The target is a DUF1851 domain-containing protein from Bacillota.

Target sequence: MIEDFKTIKEVDKETIEKYRGKLPDEYLDIWQEHGYCTFYGGYLKIIDPEEYQELLEKSYYLGNSSIPIMATAFGDILTWEDNKYVGIVMYRYGEDDNIESGFKYLMMDIEYGELDEEYLSIEQYNAAVKKYGELGYDECFGYVPLLALGGKESVDNLKKVKMKEHIELICNMVGGI

Starting minibinder sequence: MKFSNISISSGSRKLLFEILEEATEQFIEVVKQHGESDPEHVAAVKKRFLALVEALLKALEDD

Predicted starting complex, target first:
């Protein structure tokens, strides 16, 4: 059971109802109960799709048909696809994947640590927090240099960066997905 | 799928300067780590970096 939600900002009723039928009821319940928030030790963020939609559309080949729903501590964006699937857009790797069928099952996977090794890089996140401190809601850990520019995938090469700006940087220096 | 460069989103001057600052740091670190061992890689990154700088400066002029 996930018990460490930290509210950053409430989601107003009008926004929740705007997305009724477009996002899973379980996701909207998180908006209702916790707002835009962090959870999973600060690793995961429930985001405002309105803030990320334009970026997703410009950077991701399915972006015009995807709703951005969550972000990781490394600036990956989780997406709601075809009102059924959870995808992940990993700008740091230049890759995307379909990781689950149904938001409920995504949340179960997170609770049981099923994604930690393959998608989330949790051990590296924990080491980064120990070394550099906790992330703000608008921050992520970014590699310097970027992996695609020859950077090594190690904690020593991570820096706290502004997440939206970092994604923009990756797309302009390396390319989208 | 191969992605082309995306344009810089229009935004506040603060956003554009933050992107410029990070891009500069990226290029400096590429030069430091690869400048002697892989000059062709550095040259390719330089080209992308300079193109990004030109785009950011043009966006700042329109602001």
């Amino acid at each position: 059971m996930i018990e460490d939600f930290k509210t950053i900002k409430e989601v107003d009723k009008e926004t929740i109802e705007k997305y009724r039928g477009k996002l899973p009821d379980e996701y909207l319940d998180i908006w209702q109960e916790h707002g835009y928030c962090t959870f999973y030790g600060g690793y995961l963020k429930i985001i405002d799709p309105e803030e990320y939609q334009e970026l997703l559309e410009k950077s991701y080949y399915l972006g015009n048909s995807s709703i951005p729903i969550m972000a990781t501590a490394f600036g990956d964006i989780l997406t709601w696809e075809d009102n059924k699937y959870v995808g992940i857009v990993m700008y740091r790797y230049g890759e995307d994947d379909n990781i689950e069928s149904g938001f409920k099952y995504l949340m179960m996977d997170i609770e049981y640590g099923e994604l930690d090794e393959e998608y989330l890089s949790i051990e590296q996140y924990n080491a980064a927090v120990k070394k550099y401190g906790e992330l703000g809601y608008d921050e992520c850990f970014g590699y310097v240099p970027l992996l695609a520019l020859g950077g090594k995938e190690s904690v020593d090469n991570l820096k706290k960066v502004k997440m939206k700006e970092h994604i923009e940087l990756i797309c302009n220096m390396v390319g989208g997905i | 799928m191969k992605f082309s460069n995306i344009s810089i989103s229009s935004g506040s001057r603060k956003l554009l300067f933050e992107i410029l600052e990070e891009a500069t740091e990226q290029f400096i670190e590429v030069v430091k780590q690869h400048g002697e061992s892989d000059p062709e890689h550095v040259a390719a990154v330089k080209k992308r970096f300079l193109a990004l700088v030109e785009a950011l400066l043009k966006a700042l002029e329109d602001d």

All structures and binding effects described here come from computation rather than measurement.

## Variant 1

In the starting binder, loop residue Phe3 rests against target Gly175, while Val30 and Gln33 in helix 1 meet target Pro145. What does Phe3→Tyr + Val30→Tyr + Gln33→Phe do?

Prediction: A loss, with no reliably modelled binding arrangement. The new aromatic rings may crowd target Pro145, though no single substitution can be blamed. The starting sequence remains the working design, on which the next variant builds.

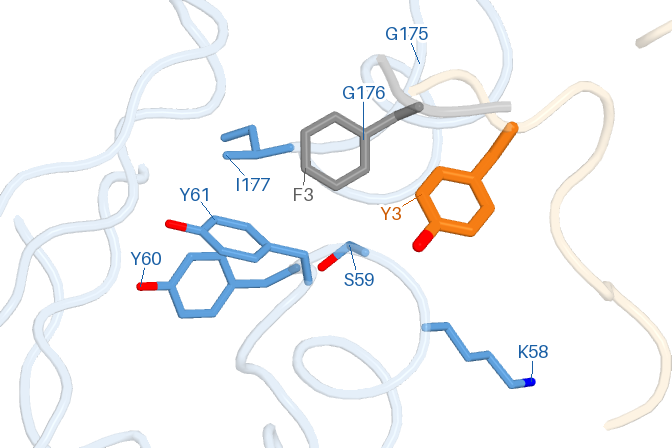
Phe3→Tyr, overlaid on the earlier pose, with the old side chain gray, the new one orange and target residues including Tyr61 and Gly175 blue. These views use one predicted model apiece and draw its polar contacts as dashes; a bond that most other predictions lack is treated as absent in the text.

## Variant 2

Binder Leu15, in helix 1, lies against target Glu165. How does Leu15→Glu fare?

Prediction: It brings a gain. Glu15 keeps the contact, and binder Glu18 now also leans on target Glu165. These contacts do not explain the result, since neighbouring negative charges ordinarily repel. Glu15 enters the working design.

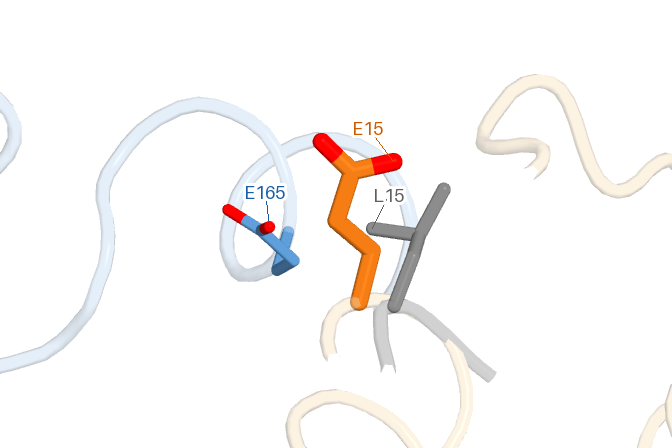
Leu15→Glu beside target Glu165.

## Variant 3

Asn5, in the binder's opening loop, only grazes target Asn172. Does Asn5→Ser matter?

Prediction: Essentially no change. Ser5 makes no lasting contact with the target, and the asparagine probably contributes little to begin with. The working design keeps Asn5.

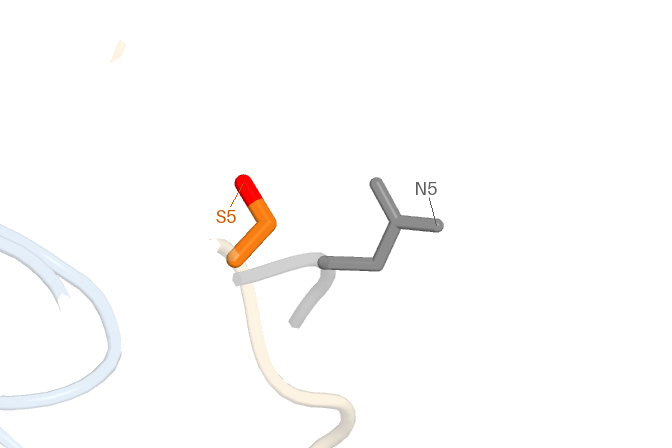
Asn5→Ser, with no target residue near enough to show.

## Variant 4

At the end of helix 1, binder His34 lightly touches target Leu149 and Gly150. What follows from His34→Phe?

Prediction: A gain in modelled binding. Phe34 settles against target Gly150. Glycine leaves its backbone accessible, and a flat, nonpolar ring plausibly covers that surface better than the smaller, more polar histidine. Phe34 is carried forward.

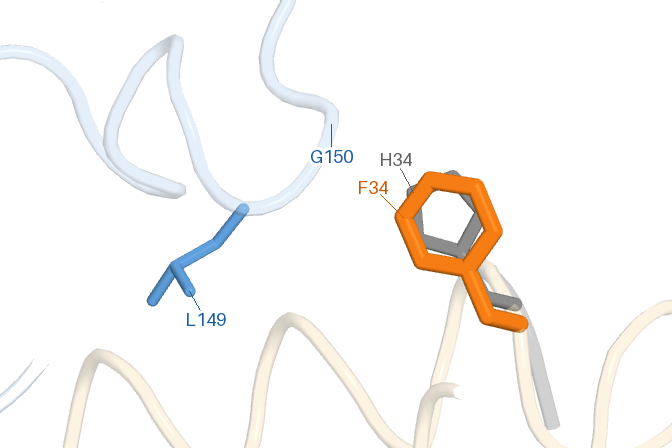
His34→Phe beside target Leu149 and Gly150.

## Variant 5

Binder Glu25, in helix 1, contacts target Val144 and forms a salt bridge with target Lys159. What is the effect of Glu25→Val?

Prediction: The result is about level. Val25 cannot form the salt bridge and only skims both residues. The charge pair may be worth little, as is common where water competes for the charges. Glu25 stays.

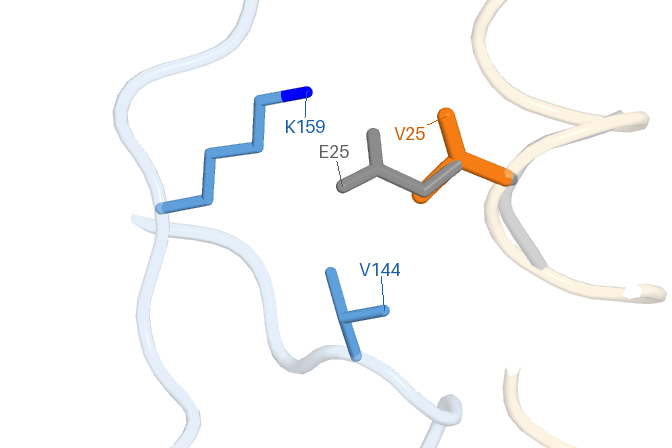
Glu25→Val near target Val144 and Lys159.

## Variant 6

Binder loop residue Ile8 brushes target Glu168 and Asn172. In helix 1, Glu15 adjoins target Glu165, and Glu22 touches target Val161 and Leu169 while hydrogen-bonding to target His166. How does Ile8→Val + Glu15→Arg + Glu22→Gln compare?

Prediction: Together they give a gain, and all three join the working design. Arg15 forms salt bridges with target Glu165 and Glu168, despite the target's positive Lys164 nearby. Gln22 keeps the bond to target His166 and adds one to the backbone of target Lys162; unlike glutamate, its amide can donate hydrogen bonds. Val8 remains peripheral. Charge matching and the backbone bond are both plausible causes, but their shares cannot be separated.

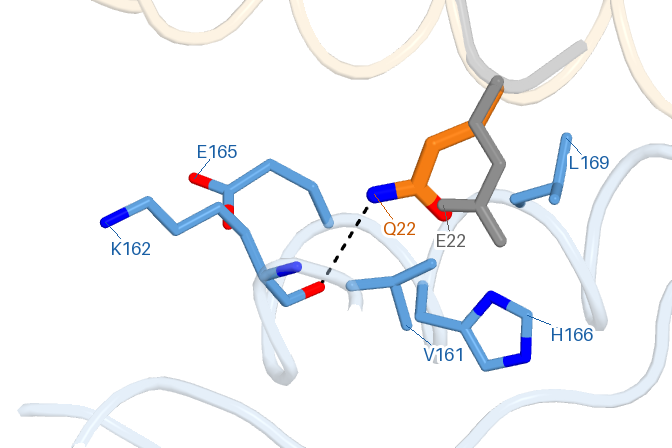
Glu22→Gln among target Val161, Lys162, His166 and Leu169.

## Variant 7

Binder Gln22 hydrogen-bonds to target Lys162 and His166. Asp38, between the binder's helices, has no stable target partner, and Phe49 in helix 2 meets target Met173. What happens with Gln22→Leu + Asp38→Asn + Phe49→Leu?

Prediction: A large loss. Leu22 touches target Val161, Glu165 and Leu169 without those hydrogen bonds, and Leu49 scarcely reaches target Met173. Binder Val30 leaves target Leu149, although binder Phe3 gains a backbone bond to target Gly176. Lost polar bonds and thinner packing may both contribute. The working design stands.

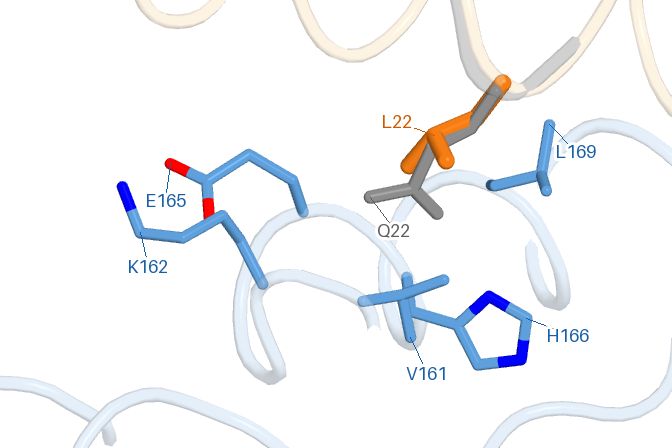
Gln22→Leu among target Val161, Glu165, His166 and Leu169.

## Variant 8

In the binder's opening loop, Met1 contacts target Tyr61 and Phe3 grazes target Gly175 and Gly176. Glu29 in helix 1 lies over target Val144 and Pro145. Where does Met1→Arg + Phe3→Leu + Glu29→Arg lead?

Prediction: To neither gain nor loss. Arg1 hydrogen-bonds to the backbone of target Gly94, and Leu3 meets target Val174. Arg29 retains its packing and bonds to target Asn157 and the Val144 backbone, while binder Gln33 leaves target Pro145. The new bonds may merely repay the cost of ordering flexible side chains. None of these substitutions is kept.

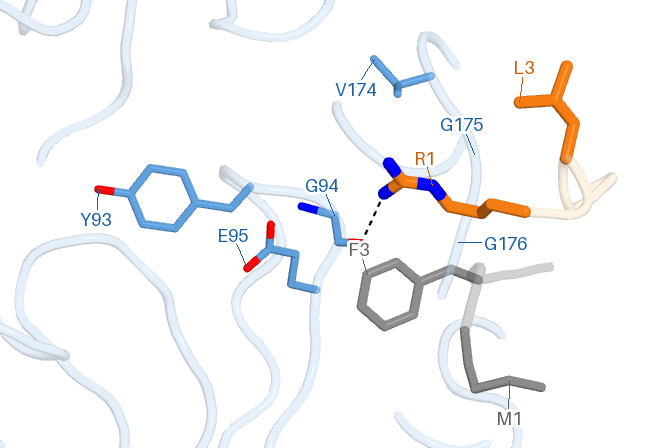
Met1→Arg + Phe3→Leu near target Gly94 and Val174, with the old binder overlaid on the new pose.

## Variant 9

From helix 1, binder Gln26 hydrogen-bonds to the target backbone at Tyr143 and Leu146, nestling among target Val144, Pro145, Leu146 and Leu169. What does Gln26→Val change?

Prediction: This substitution alone causes a large loss. Val26 makes only faint contact with target Leu169, and the binder shifts, losing the packing of its Glu25 on target Lys159 and its Val30 on target Leu149. Glutamine's reach and amide probably anchor the helix to this target loop, and valine offers neither. Gln26 stays.

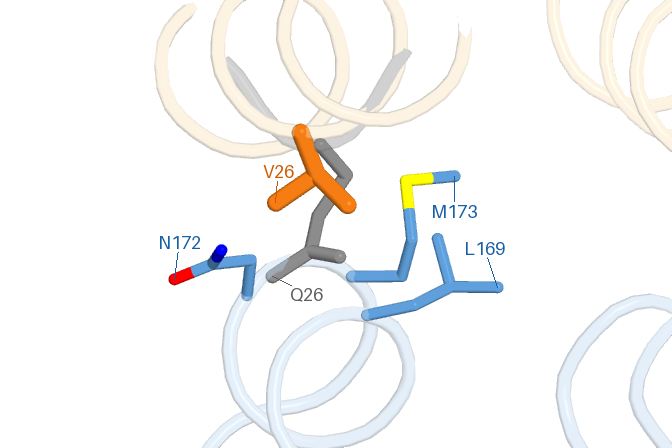
Gln26→Val near target Leu169, Asn172 and Met173, with the old binder overlaid on the new pose.

## Variant 10

Binder loop residue Ser4 skims target Gly176, Ile19 in helix 1 rests on target Glu165 and Glu168, and Arg48 in helix 2 bonds to the backbone of target Asn172. How does Ser4→Ala + Ile19→Lys + Arg48→Met fare?

Prediction: It suffers a large loss, and the binder moves. Lys19 forms a salt bridge with target Glu168, but binder Arg15 loses its bridge to target Glu165. Ala4 only grazes target Cys171 and Asn172, as Met48 does target Leu149 and Met173. Lysine may upset the packing and charge pairing around it, though its effect is not isolated. Nothing is carried forward.

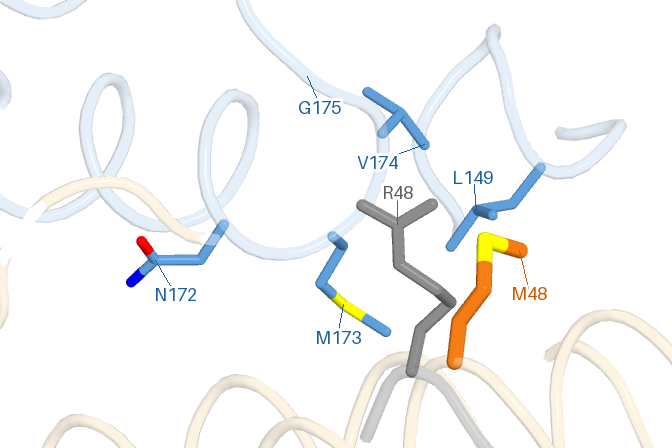
Arg48→Met near target Leu149, Asn172 and Met173.

## Variant 11

Binder loop residue Ile6 contacts target Lys58 and Cys171. Binder Gln22 bonds to target Lys162 and His166, and Gln26 to target Tyr143 and Leu146. What comes of Ile6→Val + Gln22→Glu + Gln26→Asn?

Prediction: A loss. Val6 just reaches target Asn172, and Glu22 keeps the bond to target His166 but gives up the one to Lys162. The shorter Asn26 bonds to target Leu146 and misses Tyr143. Even conservative substitutions seem able to spoil the backbone bonds, though any of the three could contribute to the loss. The working design is unchanged.

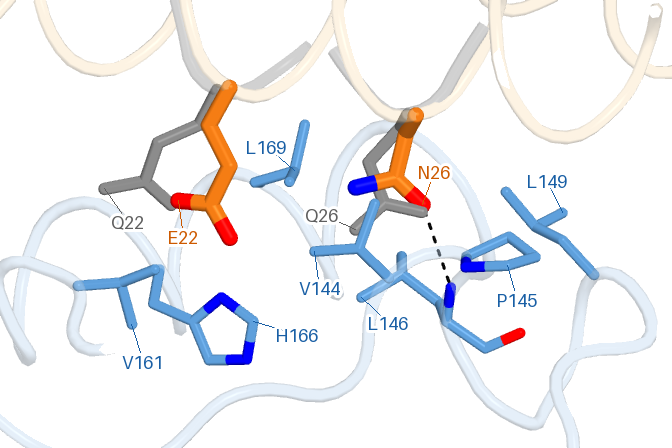
Gln22→Glu + Gln26→Asn near target Pro145, Leu146, Val161 and His166.

## Variant 12

Binder Arg48 hydrogen-bonds to the backbone of target Asn172. What does Arg48→Ile do on its own?

Prediction: Computed binding holds steady. Ile48 lies against target Met173, which also gains contact with binder Gln26 and loses it with binder Phe49. The arginine's hydrogen bond appears replaceable, but the working design retains Arg48.

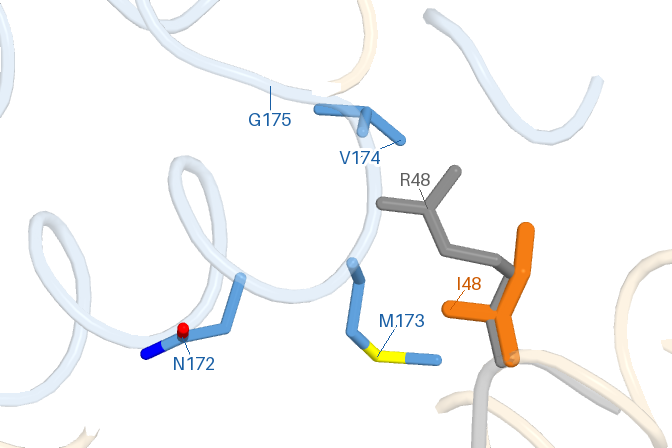
Arg48→Ile beside target Asn172 and Met173.

## Variant 13

Binder Ile6 sits against target Lys58 and Cys171. How does Ile6→Trp compare?

Prediction: It comes out about even. Trp6 rests on target Glu168 instead, suggesting that the loop accommodates a bulky ring by trading one contact site for another. Ile6 stays.

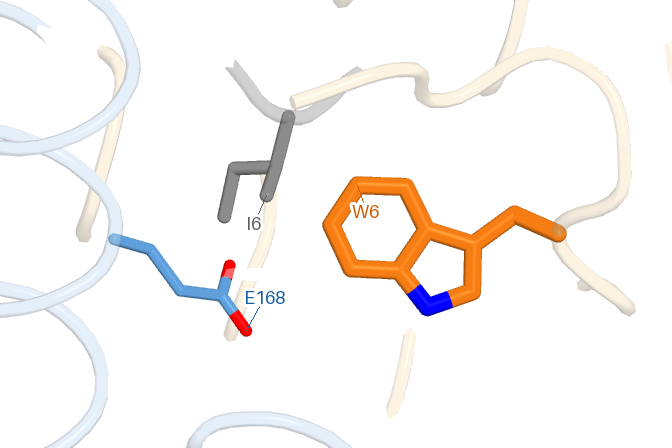
Ile6→Trp beside target Glu168, with the old binder overlaid on the new pose.

## Variant 14

Binder Ile6 meets target Lys58 and Cys171, and Val8 brushes target Glu168 and Asn172. His41, in helix 2, touches target Leu149 and bonds to its backbone. What results from Ile6→Val + Val8→Ile + His41→Phe?

Prediction: No appreciable change. Val6 contacts target Cys171 and Asn172, Ile8 stays at the fringe, and Phe41 covers target Leu149 without the hydrogen bond. Packing may suffice at position 41, unless the substitutions offset one another. None is adopted.

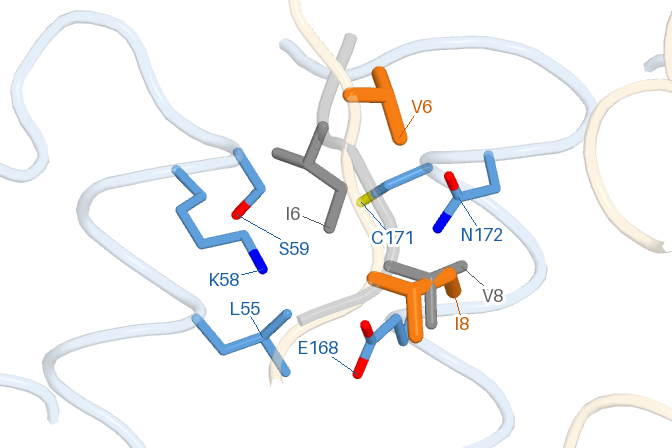
Ile6→Val + Val8→Ile near target Lys58, Glu168, Cys171 and Asn172.

## Variant 15

Binder Phe34 covers target Gly150. What is expected of Phe34→Trp?

Prediction: Much the same modelled binding. Trp34 spans target Gly150 and Pro145, while binder Val30 loses its contact with that proline. The larger ring apparently redistributes packing without improving it, and Phe34 remains.

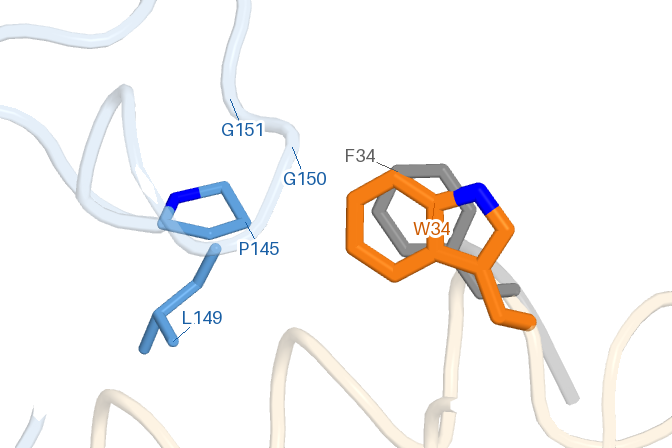
Phe34→Trp beside target Pro145, Leu149 and Gly150.

## Variant 16

Binder Ala23, in helix 1, makes light contact with target Leu169. What happens with Ala23→Arg?

Prediction: A large loss follows, and the binder can no longer be placed with confidence. Alanine probably fits a tight space beside the target helix, where a long, charged side chain would clash or be buried without a partner. Ala23 stays.

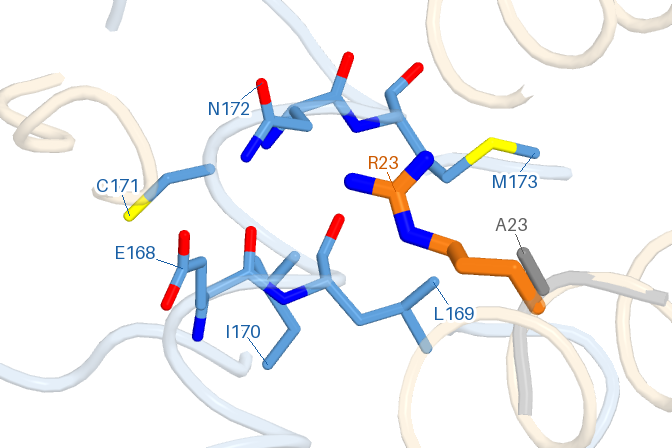
Ala23→Arg, overlaid on the earlier pose, near target Leu169, Asn172 and Met173.

## Variant 17

Binder Glu18, in helix 1, lies along target Lys162 and Glu165. Does Glu18→Asp make a difference?

Prediction: Little or none. Asp18 keeps both contacts, with its negative charge close to that of target Glu165. Side-chain length seems unimportant between these two acids. The working design keeps Glu18.

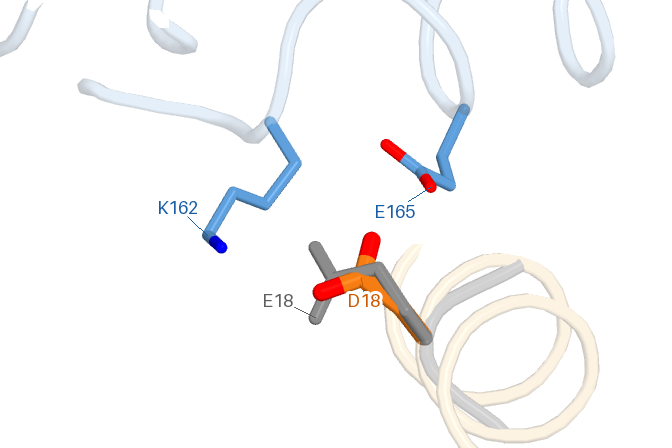
Glu18→Asp beside target Lys162 and Glu165.

## Variant 18

Binder Asn5 has no persistent target contact, Gln22 bonds to target Lys162 and His166, and Arg48 bonds to target Asn172. How does Asn5→Gly + Gln22→Lys + Arg48→Ala fare?

Prediction: The loss is large. Lys22 touches target Leu169, lacks glutamine's hydrogen bonds and brings a positive charge near target Lys159. Binder Arg15 loses its bridge to target Glu165, and binder Glu18 loses its packing. Gly5 stays clear, and Ala48 hardly reaches target Met173. Lys22 is the likeliest cause, since positions 5 and 48 tolerate other substitutions, but it is not tested alone. The working design stands.

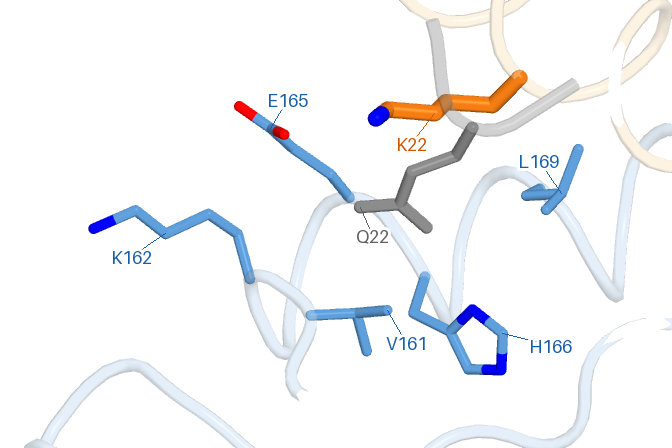
Gln22→Lys among target Val161, Lys162, His166 and Leu169.

## Variant 19

Binder Arg48 reaches from helix 2 to the backbone of target Asn172. What does Arg48→Trp bring?

Prediction: An essentially unchanged result. Trp48 lies on target Leu169 and Met173, and binder Gln26 picks up target Leu149, but binder Phe49 and Leu52 both leave target Met173. The ring likely takes over surface its neighbours already cover. Arg48 is retained.

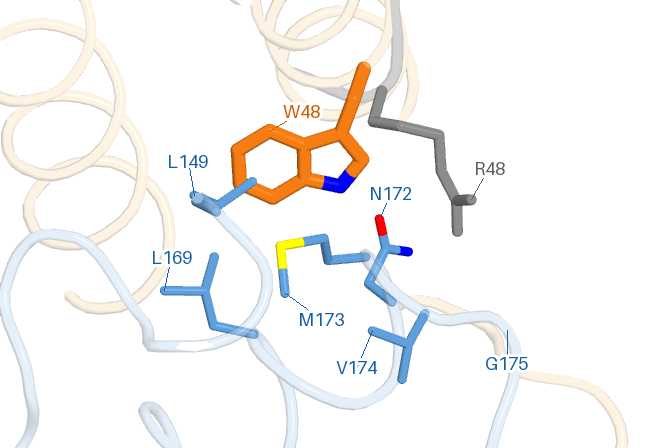
Arg48→Trp near target Leu169, Asn172 and Met173.

## The final design

The best design overall is variant 6. Relative to the start it carries Ile8→Val + Leu15→Arg + Glu22→Gln + His34→Phe, giving a large predicted gain and a confidently modelled interface.

Final sequence: MKFSNISVSSGSRKRLFEILEQATEQFIEVVKQFGESDPEHVAAVKKRFLALVEALLKALEDD

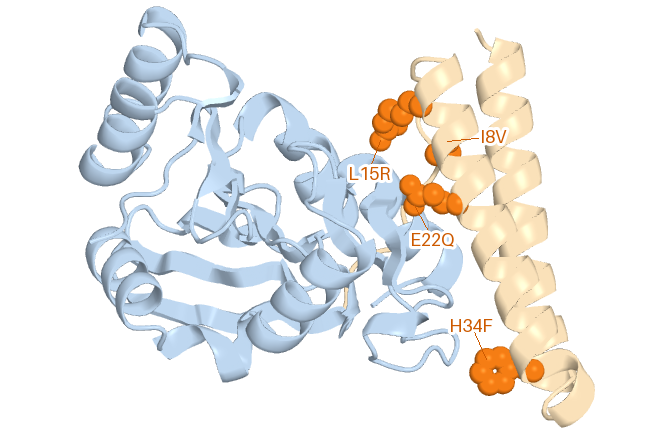
The final complex, with the target pale blue, the binder pale orange and side chains that differ from the start as orange spheres.

## What this target wants

The predictions favor a binder helix that hydrogen-bonds to the target's backbone. The clearest case is binder Gln26, long enough to reach target Tyr143 and Leu146. Glutamine also appears to suit position 22, facing target Lys162 and His166, although that evidence comes from combined substitutions. Between them, position 23 probably needs to stay small.

Toward the ends of that helix, the predictions favor phenylalanine or tryptophan at position 34, over target Gly150, and arginine at 15, beside target Glu165 and Glu168. The case for arginine is less certain: it arrives with other substitutions, and glutamate also outperforms leucine there. Nonpolar binder residues Val30, Val45, Phe49 and Leu52 cover the target surface formed by Pro145, Leu149 and Met173, though none is tested alone.

Binder positions 5, 6, 18, 25 and 48 accept the single substitutions tried without a predicted gain, so a new contact is not in itself an improvement. The predictions argue against valine at 26 and arginine at 23 and, more tentatively, against shortening Gln26 to asparagine, replacing Gln22 with leucine or a charged residue, and putting lysine in place of Ile19.